# A nanobody against an ACT domain-containing protein

The starting design is a nanobody that sets part of its framework and CDR1 against a target helix, while CDR3 reaches across to the neighbouring strands and loops. The target is an ACT domain-containing protein from Desulfobacterales. All structures and binding effects here are computed, and none has been measured.

Target sequence: MNSTFFRGAWPYAVLDPGEKLPLWAGPAVLLSVTRTQAETTVVCQEENVPAGITCNRSWRCLRVGGVLDFSQTGILSSLTAPLAEEGIPVYVLSTFSTDLILIKEKDLFLAMLALTRSGNRVFSENGQEWLP

Starting nanobody: QVQLVESGGGLVQAGDSLRLSCAASGRTSSVYRMGWFRQAPGKERERVASIVVSNGVTDYADSVKGRFTISRDNAKRTLYLQMNTLKPEDTAVYYCAALDRDIDMYWGQGTQVTVSS

Modelled complex:
Amino acid sequence: MNSTFFRGAWPYAVLDPGEKLPLWAGPAVLLSVTRTQAETTVVCQEENVPAGITCNRSWRCLRVGGVLDFSQTGILSSLTAPLAEEGIPVYVLSTFSTDLILIKEKDLFLAMLALTRSGNRVFSENGQEWLP
Amino acid sequence: QVQLVESGGGLVQAGDSLRLSCAASGRTSSVYRMGWFRQAPGKERERVASIVVSNGVTDYADSVKGRFTISRDNAKRTLYLQMNTLKPEDTAVYYCAALDRDIDMYWGQGTQVTVSS
């Protein structure tokens, strides 16, 4: 399973519930909008987020490789469990065909060790494989 | 491509200090974070310290906090690890690492540090 990082950084920005989706959120190679009664959360390219918006910055996005079948089990946990064992916080976004795992930039060295040690193959944004 | 060469390892006594160096060469302008890792025999490699190249923000493992200091000379493109109050449990091969903007990761070949009682 070949997992690959997206180029760039991906903040978690928070907006009031019911707020219109802002034009600054797109266009992007990744746009995620999650709305609850309590909030609207936007994940988009960090350079798109205006000054003054509450956000948690410096996340890098790892795309889980391959096309996931809804009947498959354990694929996401095979990536997130080694990270959790090392105390690395993650956020997860799921699409129809894959999962996206957000990892803080400061944790990427440790994440590399954890993921490769557990047998996962991870590739940089240039397509170079992480090797211990 | 980035090449990293560590130096400064050796055999010392508990309580001594030692300074490791890592010379970076090649396409270093894209490197945004550097760090030191170590691996003791029979153990997994562990993070020691890291530094953000542009602003100097550092991060340390709890086991070395207060004793080790990471720093970088931008002009010389050299990363340092000042290790004070060394303990036998600090014995390991120490590796320099660099992370670039495309999340390519580069490692040196390591330098041995041995701390005897």

Numbering runs sequentially along each chain, without an antibody scheme. The target's helix presents Phe109 to the binder's Arg33, Phe37, Ala97, Leu99 and Met105, and CDR3 also meets the target's Arg7, Arg60 and the loop from Ser124 to Trp130.

## The helix face

The first mutant, L99V with M105L, is predicted to bind far worse than the start. In CDR3, Leu99 rests against the target's Leu108 and Phe109, and Met105 against Phe109, Met112 and Trp130. The mutant cannot be placed reliably. Both replacements are greasy but shorter, so reach may matter, though neither is tested alone.

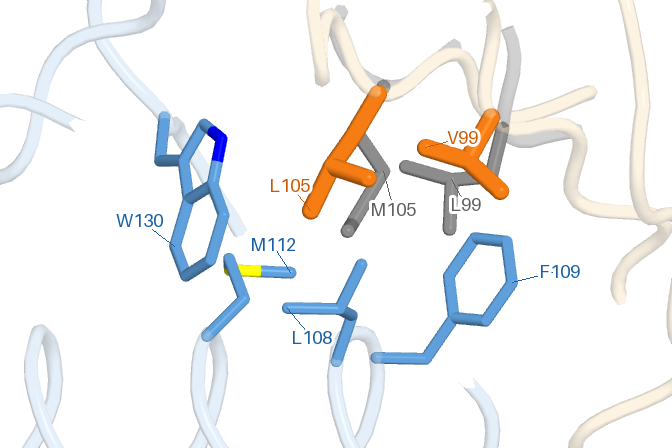
L99V and M105L near the target's Leu108, Phe109, Met112 and Trp130, with old side chains gray, new ones orange and target residues blue. Throughout, dashed lines are the polar contacts of just the one model drawn; the description keeps to bonds found in a majority of the models.

For R33H, in CDR1, the prediction is strongly favorable, making this the best design so far. Histidine touches the target's Lys106 and Phe109, just as arginine did, while the framework's Phe37, Arg47 and Trp107 gain contacts with the target's Met112, Leu110 and Pro132, respectively. A compact, mostly neutral ring probably sits more easily beside Lys106 than another positive charge.

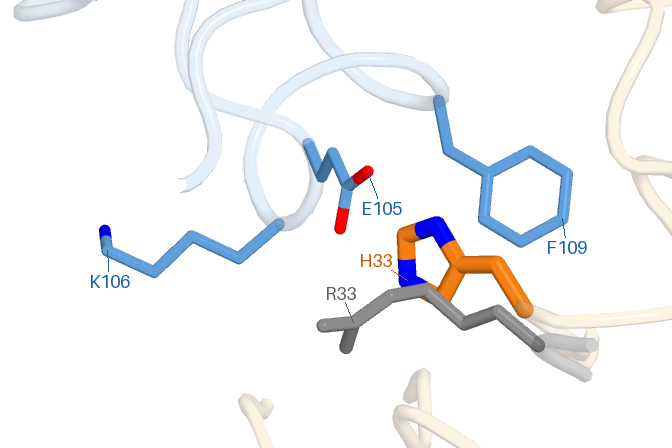
R33H with the target's Glu105, Lys106 and Phe109.

## CDR3 and the floor beneath it

Adding A97L and D104H is expected to weaken the complex greatly. Leu97 meets the target's Phe109 as alanine did. His104 keeps the aspartate's hydrogen bond to the target's Asn126 but loses the one to Ser124, and the binder's Asp102 lets go of Asn126. The disturbed polar network is a plausible cause, but the pair cannot settle that.

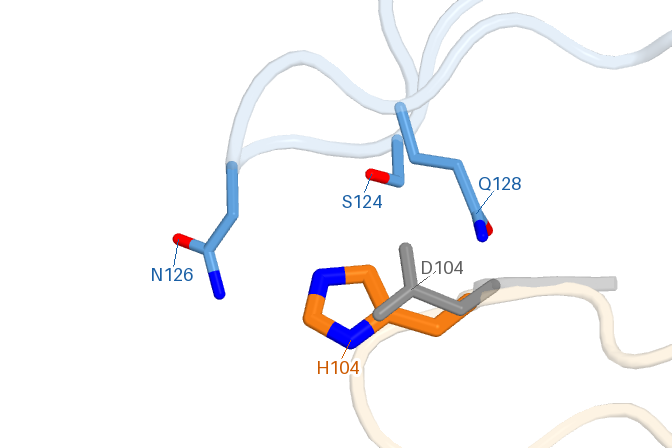
D104H with the target's Ser124, Asn126 and Gln128.

G35L with I103N is modelled as a badly compromised binder, without a dependable placement. Gly35, in CDR1, only grazes the target's Phe109. Ile103 lies against the target's Phe5, Arg60 and Trp130, and its backbone hydrogen-bonds to Trp130. Crowding at 35 or lost nonpolar contact at 103 could be responsible.

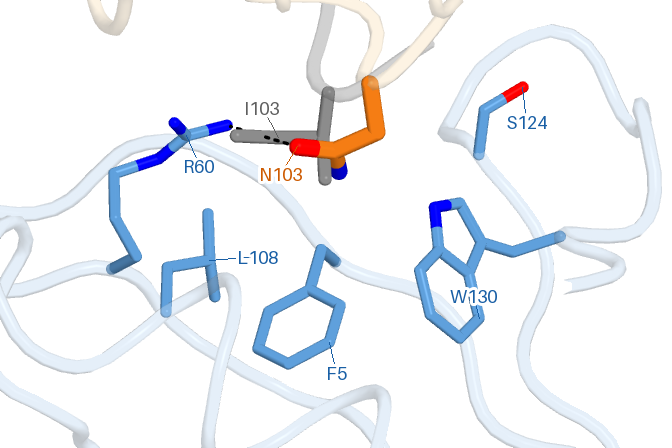
I103N among the target's Phe5, Arg60, Leu108, Ser124 and Trp130.

The D102E mutant is predicted to bind much more weakly. Asp102 forms a salt bridge with the target's Arg7 and a hydrogen bond with Asn126, whereas the glutamate version finds no convincing fit. Since the charge is unchanged, the extra methylene presumably pushes the carboxylate out of register.

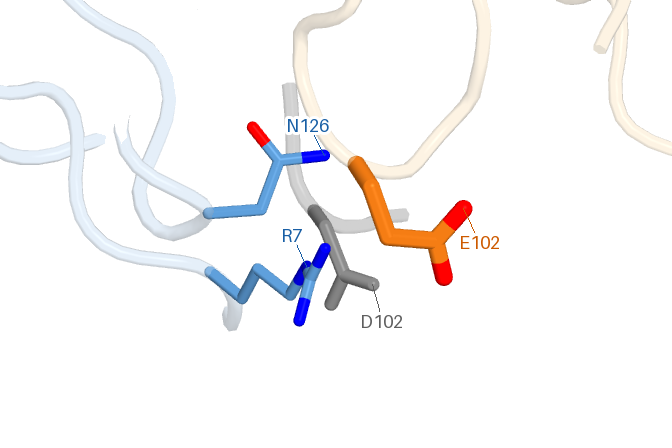
D102E with the target's Arg7 and Asn126.

The computed verdict on G35K with A97I is strongly unfavorable. Both original residues are tiny and lie by the target's Phe109, and the mutant's position is uncertain. There may be too little room for added bulk, at either site or both.

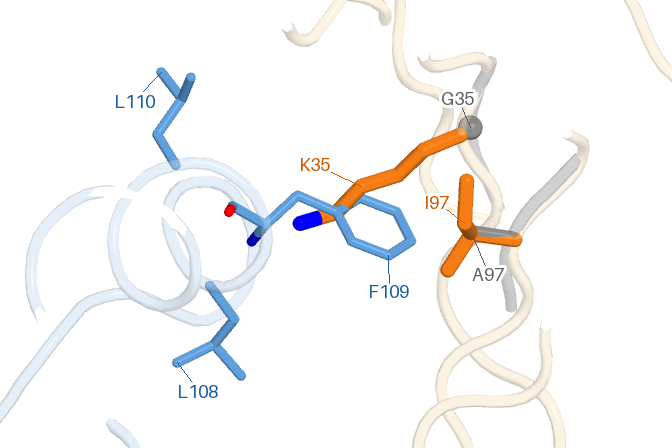
G35K and A97I laid onto the earlier design's pose, with the target's Leu108, Phe109 and Leu110.

D104H alone is expected to destabilize the complex severely. Asp104 hydrogen-bonds to the target's Ser124 and Asn126 and leans on Gln128, and this time the histidine gives no trustworthy arrangement. It is therefore damaging without A97L, perhaps because a ring cannot reproduce the small carboxylate's geometry.

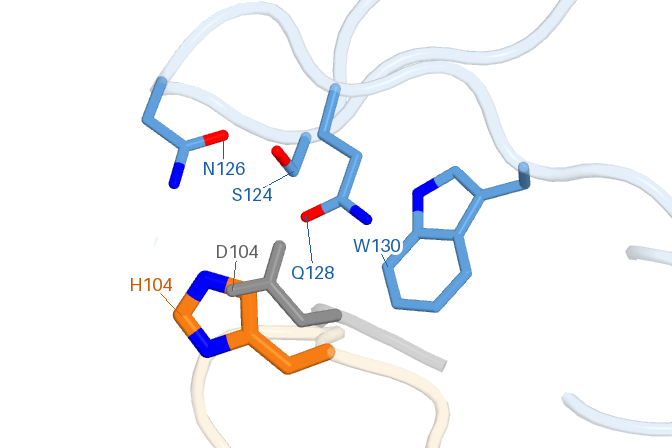
D104H with the target's Ser124, Asn126, Gln128 and Trp130.

G35K with D104S comes out as a far poorer predicted binder, again with no reliable docking. Serine can hydrogen-bond, but is uncharged and may be too short to span the target's Ser124 and Asn126. The lysine near Phe109 confounds that reading.

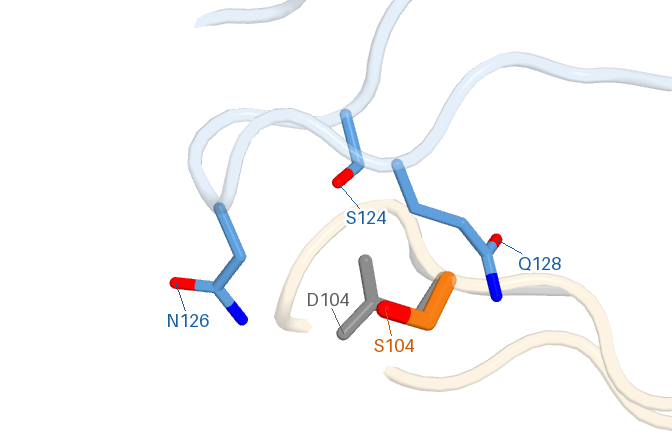
D104S laid onto the earlier design's pose, with the target's Ser124, Asn126 and Gln128.

G35K by itself is predicted to bind far worse. With no credible complex to inspect, I can only infer that glycine leaves space for the target's Phe109, where a long, charged chain would intrude. This mutation could account for both earlier pairs containing it, leaving A97I and D104S unresolved.

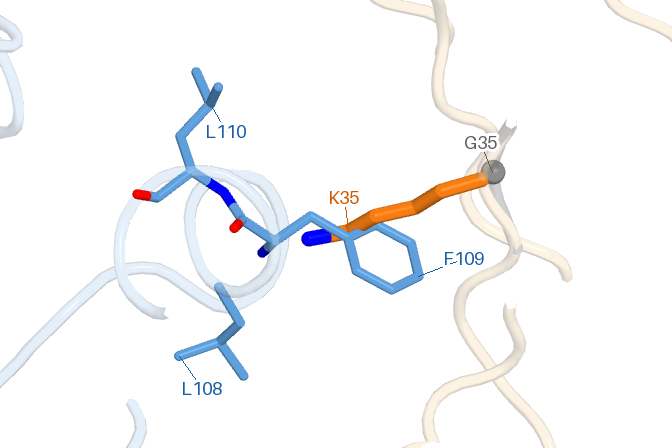
G35K laid onto the earlier design's pose, with the target's Leu108, Phe109 and Leu110.

For L99F with D104L, the prediction is strongly unfavorable. Phe99 keeps the leucine's contacts with the target's Leu108 and Phe109 and adds Trp130. Leu104 still touches Gln128 but cannot hydrogen-bond to Ser124 or Asn126, and the binder's Asp102 also loses Asn126. The added aromatic contact apparently cannot make up for this, and may not itself be helpful.

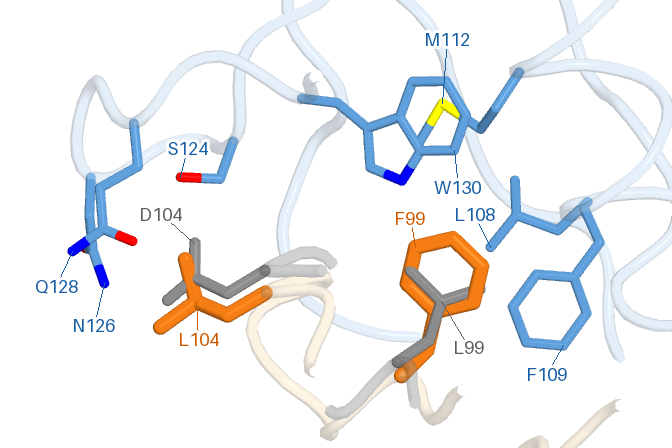
L99F and D104L with the target's Leu108, Phe109, Met112, Ser124, Asn126, Gln128 and Trp130.

G35D with D102L is expected to weaken the complex greatly, and its placement is unresolved. It puts a charge beside the target's Phe109 and removes the carboxylate that paired with Arg7 and Asn126. Either change could be enough.

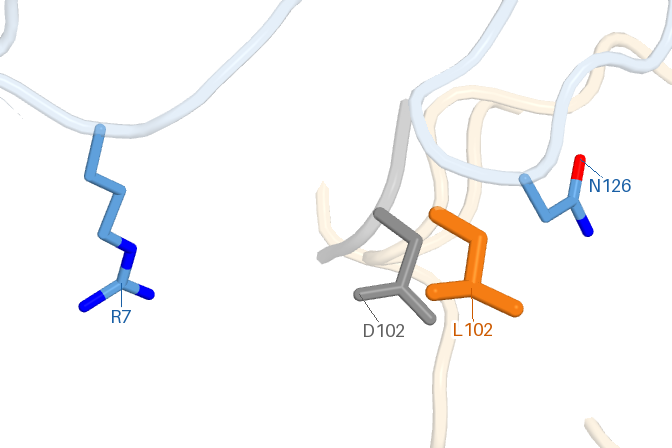
D102L with the target's Arg7 and Asn126.

I103T with M105H is modelled as an improved binder and becomes the best design so far. Thr103 keeps the target's Phe5, gives up Trp130, touches Ser124 and hydrogen-bonds to Arg60. His105 leaves Phe109 and Met112 but retains Trp130 and the backbone hydrogen bond to Gln128, adding a side-chain bond to that glutamine.

Elsewhere, the binder's Phe37 trades Met112 for Trp130, Trp107 loses Met112, and Val52 and Val57 in CDR2 reach the target's Glu105 and Lys106. Partly polar side chains seem to suit this border between helix and loop, though the credit cannot be divided between them.

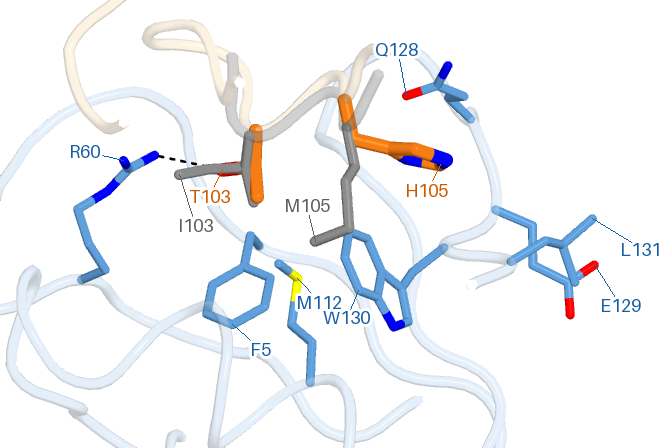
I103T and M105H with the target's Phe5, Arg60, Met112, Gln128, Glu129, Trp130 and Leu131.

On this new background, the L99D mutant is predicted to bind far worse, with no well-defined complex. Leu99 now nestles among the target's Leu108, Phe109 and Met112. A carboxylate there would probably shed its water without finding a polar partner.

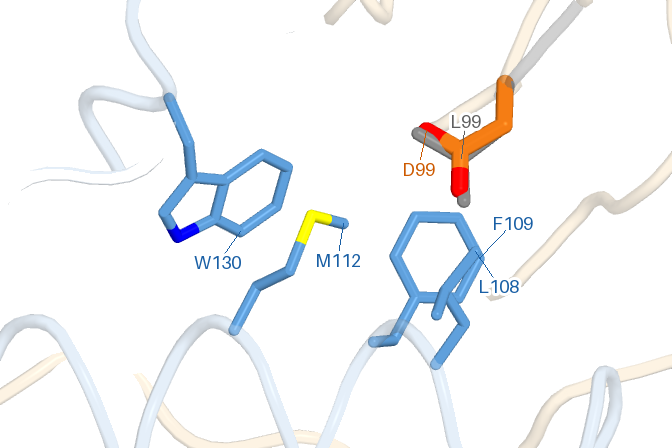
L99D laid onto the earlier design's pose, with the target's Leu108, Phe109, Met112 and Trp130.

The computed verdict on D104E is unfavorable, though less drastically so. Glutamate keeps the hydrogen bonds to the target's Ser124 and Asn126 and the contact with Gln128, while its packing shifts from Asn126 to Ser124. These contacts hardly explain the loss, but the longer chain may be strained.

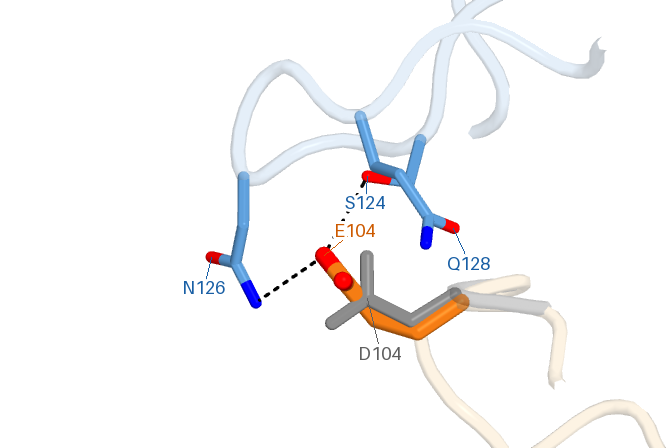
D104E with the target's Ser124, Asn126 and Gln128.

## The rim around the target's Glu105 and Arg60

Y32R, in CDR1, is expected to leave binding about the same and is not carried forward. Tyr32 lies against the target's Glu105, while arginine only brushes it. The opposite charges form no salt bridge in the model.

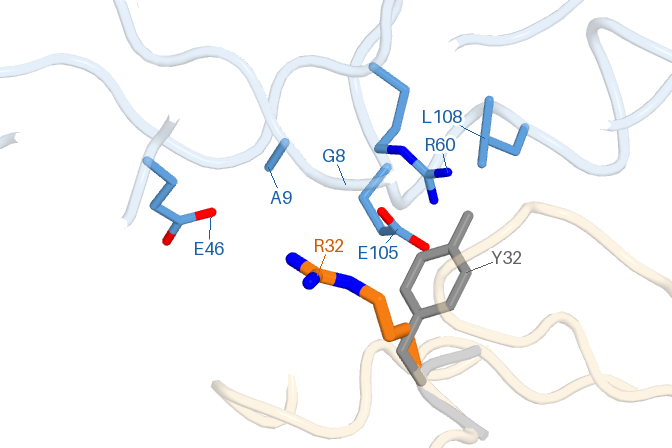
Y32R with the target's Gly8, Ala9, Glu46, Arg60, Glu105 and Leu108.

R101D, in CDR3, emerges as a better predicted binder and is kept. Arg101 hydrogen-bonded to the target's Gly8 and Arg60 through its backbone. Aspartate preserves those bonds and adds salt bridges to the target's Arg7 and Arg60, probably turning repulsion into attraction.

Around it, the binder's Tyr32, His33 and Asp102 gain contacts with the target's Leu108, Glu105 and Glu125, respectively. Thr103 loses Ser124 and its hydrogen bond to Arg60, and the framework's Glu44 sits less snugly against the target's Arg117.

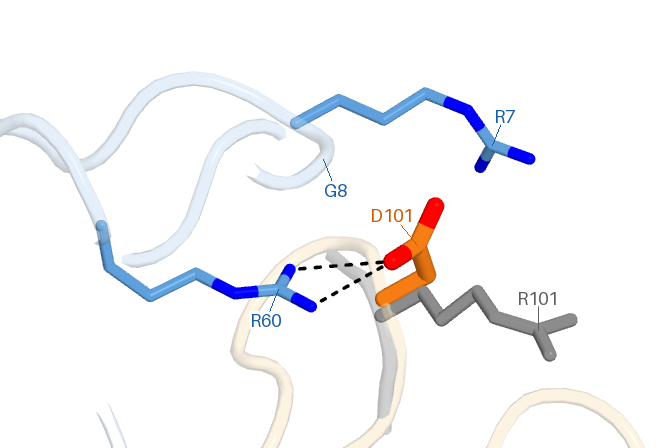
R101D with the target's Arg7, Gly8 and Arg60.

## The whole interface

The best design overall carries R33H, R101D, I103T and M105H. It is predicted to bind far better than the start, with a confidently modelled interface.

Final nanobody: QVQLVESGGGLVQAGDSLRLSCAASGRTSSVYHMGWFRQAPGKERERVASIVVSNGVTDYADSVKGRFTISRDNAKRTLYLQMNTLKPEDTAVYYCAALDDDTDHYWGQGTQVTVSS

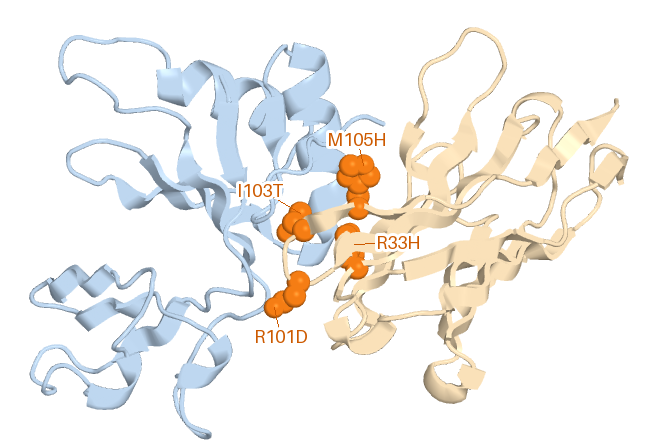
The final complex, with the target pale blue, the binder pale orange and side chains that differ from the start as orange spheres.

The predictions favor a close, nonpolar fit around the target's Phe109, supplied by the binder's Phe37, Ala97 and Leu99, with Gly35 leaving room. Beside the target's Lys106, they prefer histidine to arginine at binder position 33. Framework residues Glu44 and Arg45 hold the target's Arg117 in the model, but were never varied.

In CDR3 they favor short acidic side chains: Asp101 for the target's Arg7 and Arg60, Asp102 for Arg7 and Asn126, and Asp104 for Ser124 and Asn126. Thr103 and His105 are favored as a pair, facing the target's Phe5, Gln128 and Trp130.

They argue against a large or charged residue at binder position 35, an acid at 99, arginine at 101, and replacing Asp102 or Asp104, even with glutamate. This target appears to select for side-chain length as well as charge.